# Substitutions in a minibinder against a bacterial transcriptional repressor

The binder covers a stretch of β-sheet and its flanking loops on a bacterial transcriptional repressor. This surface offers an exposed strand edge, tyrosine and histidine rings, and a patch of aliphatic side chains. The 82-residue minibinder pairs its fourth strand with that edge and lays its first helix alongside.

Target sequence: MVKPDPRVILKEHNIPITIQRVKILEYLIRTNEHPTADQIYSEISDEAILSFATIYNTLHLFTKAGIVNELHIDKDKTHYDIVRKPHDHFLCRECQKIYDIYDLPIQPLTNDTIDGHSIERVHIYLYGICRECLKKNKK

Starting binder: MSDDDDLFNENRIIVLEATIVYKGQKLGDGREHKIRMTIKRKQFWKIAYEVVKEALKSDFSQVIARGYLNDLPLMTLEVTNN

Backbone model:
């Protein structure tokens, strides 16, 4: 499986390449989680000299460019997800883990919208108790 | 018995709360268009999509529709139009 090169992504989106941007994007490509800005800082600050301001500004840049999605699934903190195959998210209220959901049977709002407008983003967030927490609660 | 059984009952009455934010509008003045309804859970997605369809007749930037039961969030539909 070929991982995308962060420098190629930045070039494709006309974003000047910096070490800081490469490191942040590389982490977002590599991770299987949906980190907050604080979590990104904790994971990569040792590998590069990065401030919180640099991380927030970079995440804002990536969101505007369509490289990263902001997930507002958690009222207290924004989570970030690299843009890839369309999917939705589930938050377990017991363990706080965020799961990817593919192929929800809910029709998306796309080309069928009224008046010819296209919708840029649709995010569905579901909340409940995940299968791992349900297994533990059966005892 | 279990709160999970109540959460999955499709005929359960829940609260739908939707906010429409329009382009150029300032959130500080409290003039987002807010909609609050009590509905059956099974109606949530249909009603939320109707709110989005209505917002599409305007210059909206975002619609956020949330369903909850007694302050527990069940689902959110978030639509962005920049």
């Amino acid at each position: 499986m070929v991982k995308p090169d962060p420098r190629v992504i930045l070039k494709e989106h006309n974003i000047p390449i910096t070490i800081q941007r490469v490191k942040i994007l590389e982490y977002l490509i590599r991770t299987n989680e949906h980190p907050t800005a604080d979590q990104i800082y904790s994971e990569i600050s040792d590998e590069a000299i990065l401030s919180f301001a640099t991380i927030y500004n970079t995440l804002h840049l990536f969101t505007k460019a369509g490289i990263v999605n902001e997930l507002h699934i958690d009222k207290d903190k924004t989570h970030y997800d690299i843009v890839r195959k369309p999917h939705d998210h589930f938050l377990c209220r017991e363990c706080q883990k965020i799961y990817d959901i593919y192929d929800l049977p809910i029709q998306p709002l796309t080309n069928d919208t009224i008046d010819g407008h296209s919708i840029e983003r649709v995010h569905i967030y579901l909340y409940g108790i995940c299968r791992e927490c349900l297994k533990k609660n059966k005892k | 018995m279990s709160d999970d059984d109540d959460l999955f009952n499709e005929n359960r009455i829940i609260v739908l709360e939707a906010t429409i934010v329009y382009k150029g509008q300032k959130l500080g003045d409290g003039r987002e268009h807010k909609i609050r309804m009590t509905i059956k859970r099974k109606q949530f997605w249909k009603i939320a999509y109707e709110v989005v369809k209505e917002a599409l007749k305007s210059d909206f930037s975002q619609v956020i529709a949330r369903g909850y039961l007694n302050d527990l969030p069940l689902m959110t539909l978030e639509v962005t139009n920049n």

All structures and changes in binding described here come from computation, and none has been measured. Substitutions always refer to the binder, and each variant is built on the best design so far.

## 1. P73T and M75Q

In binder strand 4, Pro73 rests against target Tyr127 and makes a backbone hydrogen bond to target Arg93, while Met75 only grazes target Tyr125, Leu126 and Tyr127.

Predicted binding is far weaker, and the starting design stays. The variant cannot be placed reliably on the target, so its contacts are unknown. Losing proline's backbone restraint may matter, but the two substitutions cannot be separated here.

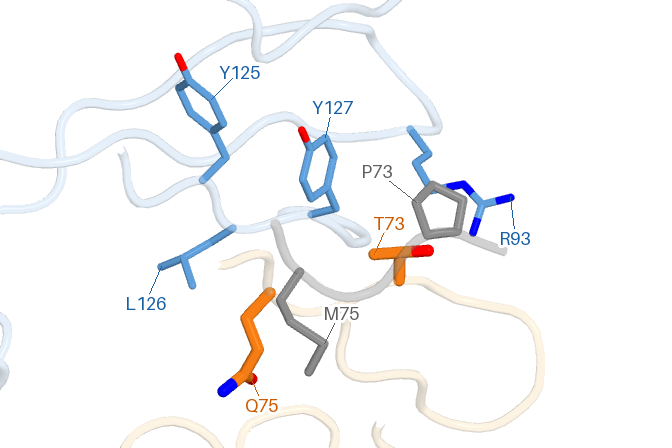
P73T and M75Q near target Arg93, Tyr125, Leu126 and Tyr127, with old side chains gray, new ones orange and target residues blue. Only one of the repeated predictions is pictured each time, with dashes for its possible hydrogen bonds; the text goes by what most predictions agree on, which may be fewer bonds.

## 2. L56A and N81A

Binder Leu56, in helix 1, meets target His117 through both packing and a backbone hydrogen bond. Binder Asn81, in strand 4, brushes target Ser118 and Glu120.

The pair is expected to enhance affinity, and both alanines are carried forward. Ala56 keeps the hydrogen bond without the packing, and Ala81 remains peripheral. New hydrogen bonds link the binder's Ser58 backbone to target His117 and its Asn82 to target Ser118. Smaller side chains may let this target loop settle closer, though either substitution could be responsible.

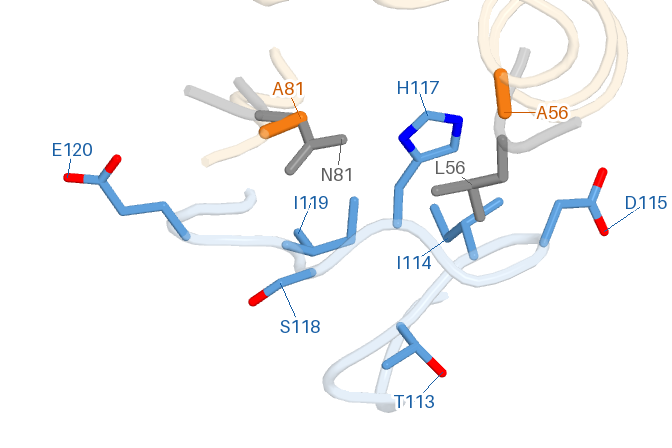
L56A and N81A beside the target loop containing Ile114, His117 and Ser118.

## 3. M75V and A81K

Both strand 4 positions make only glancing contacts: Met75 with target residues 125 to 127, and Ala81 with target residues 118 to 120.

This variant ranks worse and is dropped. Val75 now packs against target Leu126 and Lys81 against target His117, but hydrogen bonds from binder Ser58 to target His117 and binder Arg66 to the target His72 backbone disappear. The added packing may come at the expense of the surrounding fit.

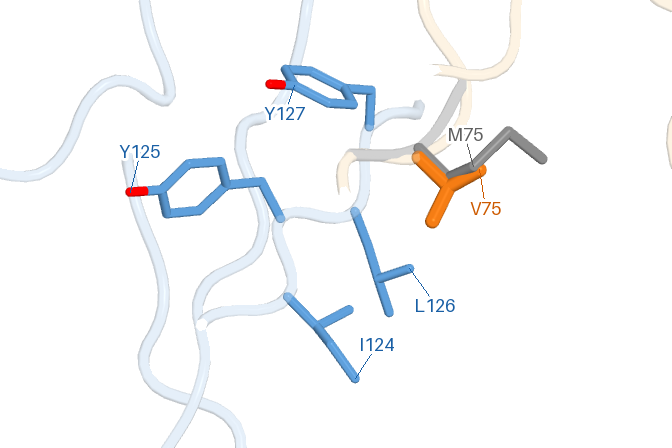
M75V opposite target Ile124, Tyr125, Leu126 and Tyr127.

## 4. S58A

Ser58 sits in a binder loop and hydrogen-bonds through its backbone to target His117.

Predicted binding is essentially unchanged, so serine stays. Ala58 makes the same bond, which suggests that the hydroxyl contributes little.

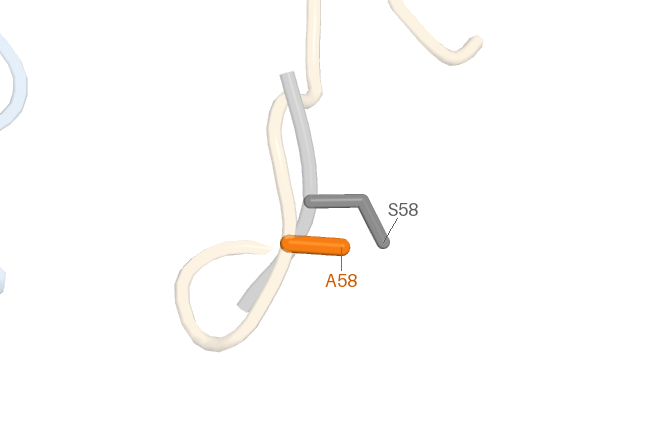
S58A, with no target residue close enough to be drawn.

## 5. F60Y

Phe60, another binder loop residue, lies against target His117.

Adding the hydroxyl is predicted to impair binding, and phenylalanine is retained. Tyr60 leaves target His117 and only skims target Ile119. Binder Ser58 also loses its hydrogen bond, although helix 1 gains some packing. A polar tip probably fits poorly where the plain ring sits.

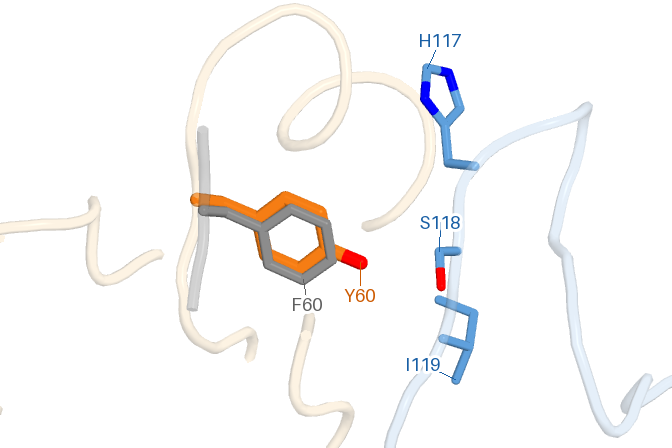
F60Y near target His117, Ser118 and Ile119.

## 6. D59H and T76L

Binder loop residue Asp59 hardly reaches target His117. Thr76, in strand 4, pairs its backbone with target Tyr125, contacts target Tyr125 and Tyr127, and hydrogen-bonds to the latter.

The ranking is about the same, and neither substitution is kept. His59 stays marginal, while Leu76 holds on to target Tyr125 but releases Tyr127. Threonine's hydrogen bond therefore looks dispensable, unless His59 offsets its loss.

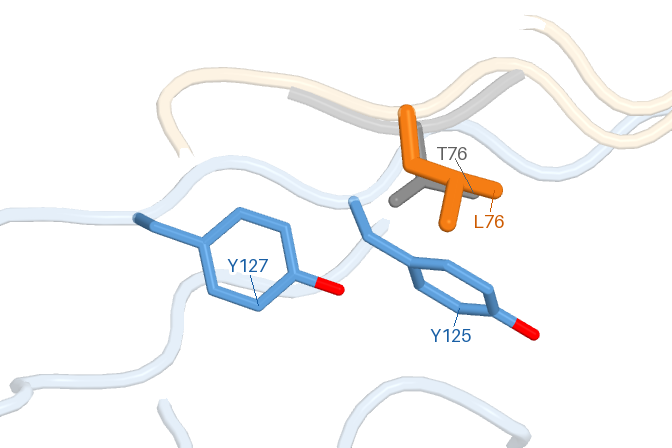
T76L beside target Tyr125 and Tyr127.

## 7. L74F and T80F

Binder Leu74 pairs its backbone with target Tyr127. Farther along strand 4, Thr80 pairs with target Glu120 and Arg121 and leans on that arginine.

No clear change in affinity is expected, and the best design so far stands. Both phenylalanines reproduce the old contacts, consistent with positions that work mainly through the backbone.

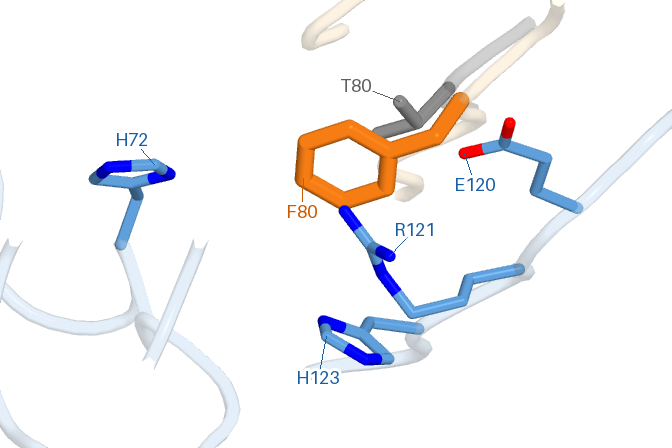
T80F among target His72, Glu120, Arg121 and His123.

## 8. Q62L

Gln62, in binder strand 3, is only just in contact with target His72.

Leucine is predicted to improve binding and is carried forward. Its contact with that histidine is equally faint, while binder Ala56 gains packing against target Ile114. A subtle shift in fit is possible, but the local contacts do not explain the gain.

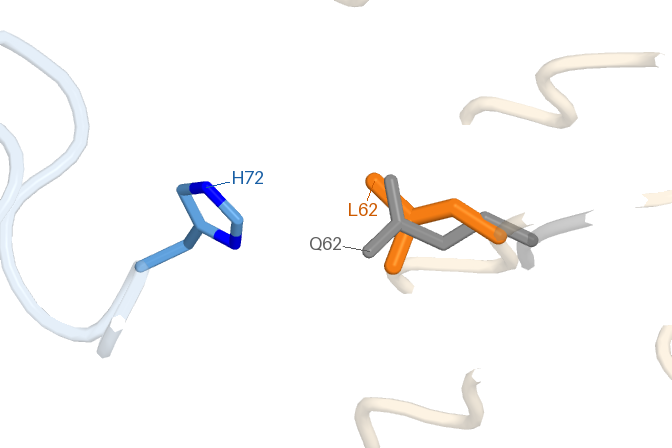
Q62L next to target His72.

## 9. P73R

In the best design so far, binder Pro73 sits against the ring of target Tyr127.

Arginine ranks worse, so proline stays. Arg73 keeps the ring contact and makes a backbone hydrogen bond to target Arg93, yet binder Leu27, Ile64 and Arg66 all lose contacts with target His72. Proline may hold the strand in a shape that positions the rest of the sheet.

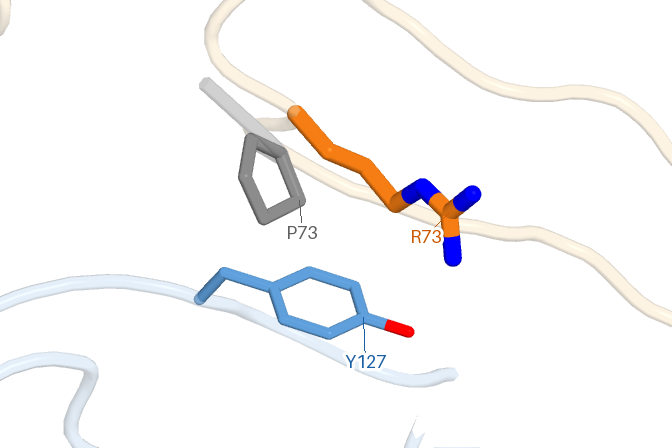
P73R beside target Tyr127.

## 10. P73L and M75Q

Binder Pro73 contacts target Tyr127, and Met75 lightly touches target residues 125 to 127.

These substitutions are expected to reduce affinity and are discarded. Both new residues keep similar contacts, but binder Leu77 comes away from target Pro108. This again fits a structural role for proline, although Gln75 may share the cost.

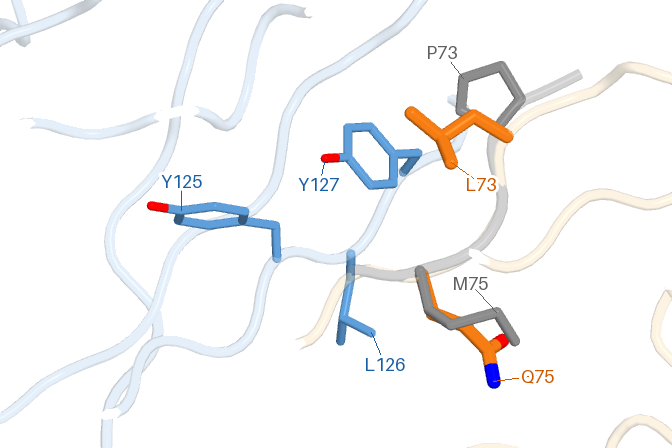
P73L and M75Q along target Tyr125, Leu126 and Tyr127.

## 11. Y49E and T76A

Tyr49, in binder helix 1, rests on target Leu109. Binder Thr76 pairs with target Tyr125, touches both that tyrosine and Tyr127, and hydrogen-bonds to the latter.

Predicted binding is stronger, making this the best design so far. Glu49 still contacts target Leu109, now joined by binder Val52. Ala76 keeps only the pairing and packing with target Tyr125. Removing bulk may let the helix or strand seat better, but neither substitution is tested alone.

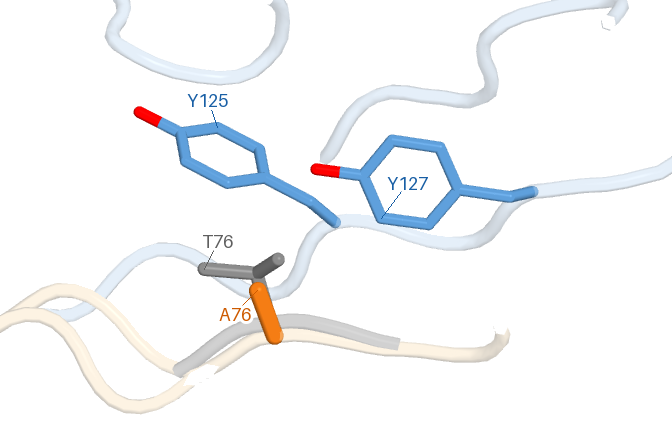
T76A facing target Tyr125 and Tyr127.

## 12. E78W and A81H

Glu78, in binder strand 4, has four target partners: His72 and Tyr125 for hydrogen bonds and packing, Arg121 for a salt bridge, and His123 for backbone pairing. Binder Ala81 skims target residues 117 to 120.

The variant ranks far worse and is set aside. Trp78 keeps the packing and pairing but loses the polar side-chain contacts, and His81 hydrogen-bonds to target His117 and Ser118. Binder Leu27 and Ile64 separate from target His72, as does binder Phe60 from target His117. Either larger residue could be displacing its neighbours.

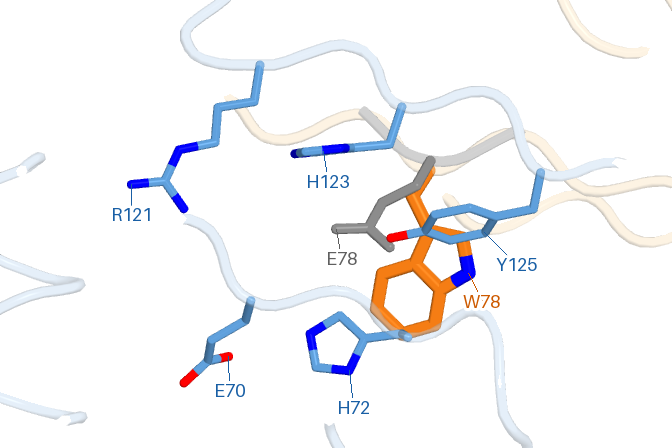
E78W among target Glu70, His72, Arg121, His123 and Tyr125.

## 13. A76D and L77Y

Binder Ala76 pairs with and touches target Tyr125. Leu77, on the opposite face of strand 4, contacts target Pro108.

A large loss of affinity is predicted, and neither substitution is kept. Asp76 adds packing and a hydrogen bond to target Tyr127. Tyr77 moves onto target Val122 and Ile124 and hydrogen-bonds to the target Leu109 backbone. Meanwhile, binder Leu27, Ile64 and Arg66 lose their hold on target His72. Partly burying a charge, or wedging in a larger ring, could account for the result.

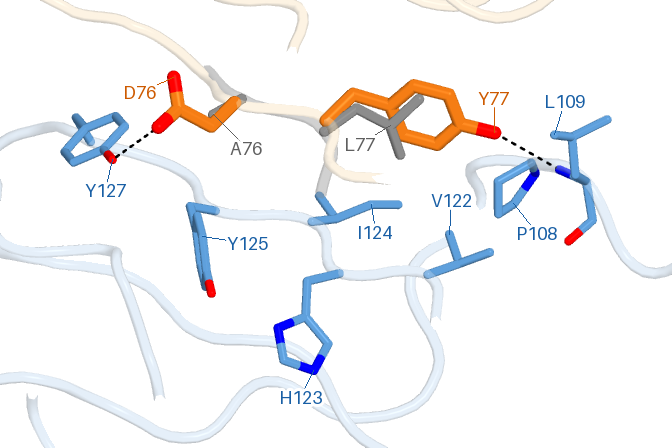
A76D and L77Y near target Pro108, Leu109, Val122, Ile124, Tyr125 and Tyr127.

## 14. L27Y and A81E

Binder loop residue Leu27 lies against target His72, and Ala81 sits at the fringe of target residues 117 to 120.

Predicted binding weakens, so both are left as they were. Tyr27 preserves the histidine contact, and Glu81 presses on target His117. Lysine and histidine at position 81 also reach that residue in variants that rank worse, hinting at crowding, though each comes with a second substitution.

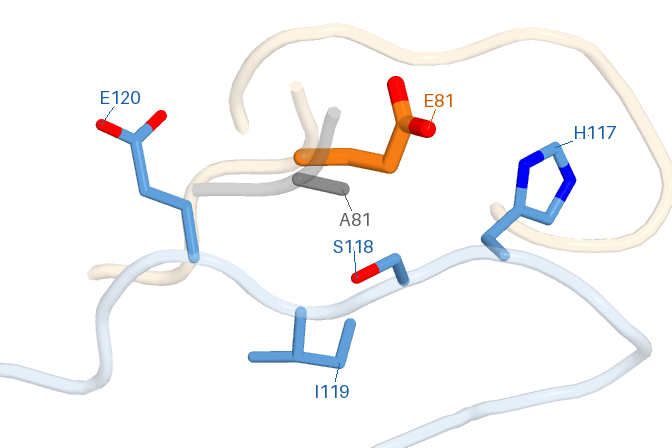
A81E beside target His117, Ser118, Ile119 and Glu120.

## 15. K26R

Lys26, in a binder loop, has no consistent contact with the target.

Arginine ranks about level and is not adopted. It reaches target Tyr56 with a hydrogen bond, which may gain little in competition with water.

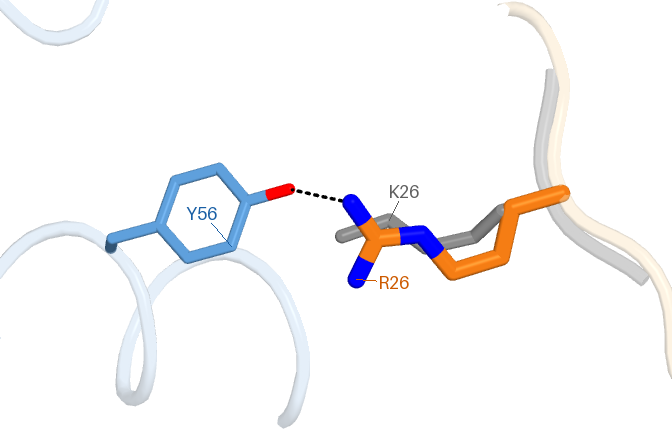
K26R near target Tyr56.

## 16. P73L and T80Y

Binder Pro73 touches target Tyr127 and makes a backbone hydrogen bond to target Arg93. Binder Thr80 pairs with target Glu120 and Arg121 and packs against the arginine.

The combination is predicted to impair binding severely and is rejected. No dependable bound arrangement emerges, so contacts cannot explain the loss. Proline is a suspect, given variant 9, but Tyr80 may contribute even though phenylalanine seems tolerated there.

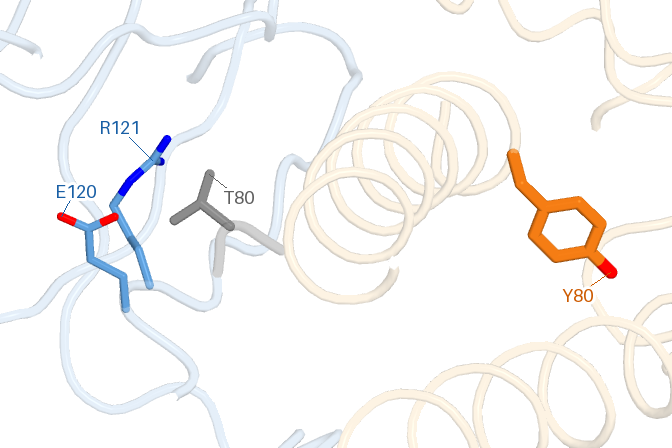
T80Y laid onto the earlier design's pose, beside target Glu120 and Arg121.

## 17. E78L

Binder Glu78 packs and hydrogen-bonds with target His72 and Tyr125, forms a salt bridge with target Arg121, and pairs with target His123.

Expected affinity holds steady, and glutamate stays. Leu78 retains the pairing and ring contacts and adds packing against target His123. The polar contacts appear replaceable by nonpolar ones, so their loss alone is unlikely to explain variant 12.

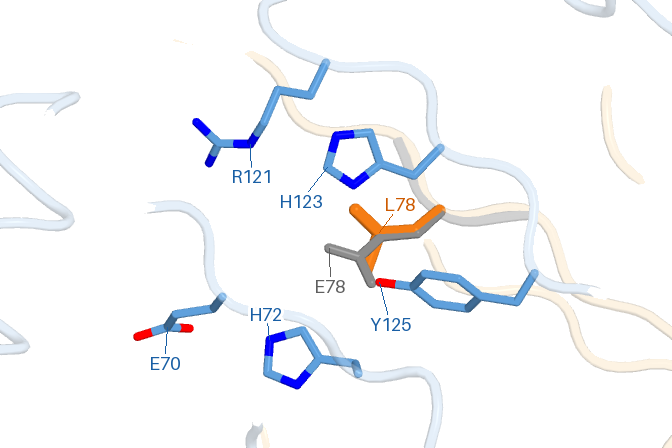
E78L among target Glu70, His72, Arg121, His123 and Tyr125.

## 18. D59E and A76S

Binder Asp59 grazes target His117, while Ala76 pairs with and rests on target Tyr125.

This variant ranks worse and is not carried forward. Glu59 packs against target His117, and Ser76 gains packing and a hydrogen bond with target Tyr127. That bond may not repay the cost of stripping water from the hydroxyl, or Glu59 may disturb the target loop.

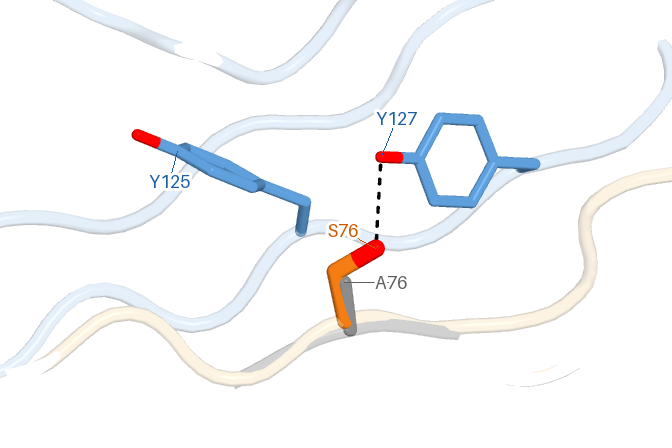
A76S beside target Tyr125 and Tyr127.

## What this target wants from a binder

The best design overall is variant 11, which carries Y49E, L56A, Q62L, T76A and N81A. It ranks far better than the start, and its interface is modelled with confidence.

Final binder: MSDDDDLFNENRIIVLEATIVYKGQKLGDGREHKIRMTIKRKQFWKIAEEVVKEAAKSDFSLVIARGYLNDLPLMALEVTAN

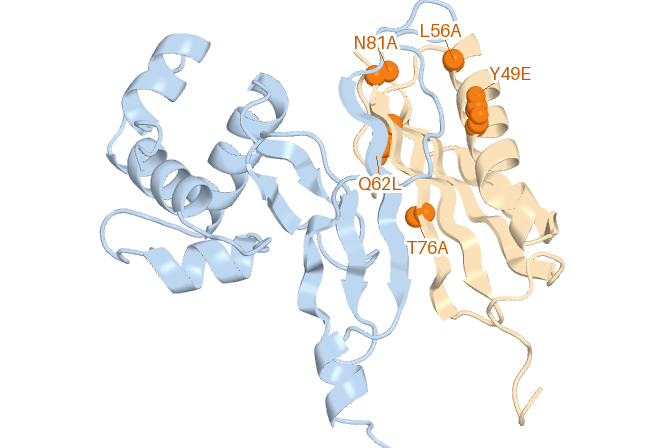
The final complex, with the target pale blue, the binder pale orange and side chains that differ from the start as orange spheres.

The predictions favor a strand that pairs with the target's edge through binder positions 74, 76, 78 and 80. Nonpolar packing supports it: binder Trp45 on target Ile106 and Ile124, binder Val52 and Val79 on target Leu109, and binder Leu77 on target Pro108. Binder Leu27, Ile64 and Arg66 gather around target His72, and several variants that rank worse lose these contacts.

Single substitutions support proline at binder position 73, phenylalanine at 60, leucine at 62, and either glutamate or leucine at 78. Alanine at 56, 76 and 81 and glutamate at 49 are favored too, though only on the evidence of pairs. Positions 74 and 80 appear to accept phenylalanine without benefit.

The predictions argue against replacing binder Pro73 or adding a hydroxyl to Phe60. Less certainly, they disfavor long side chains at 81, large aromatics at 77 or 78, and aspartate or serine at 76. An extra hydrogen bond often brings no predicted gain, so judge each substitution by what happens across the whole interface.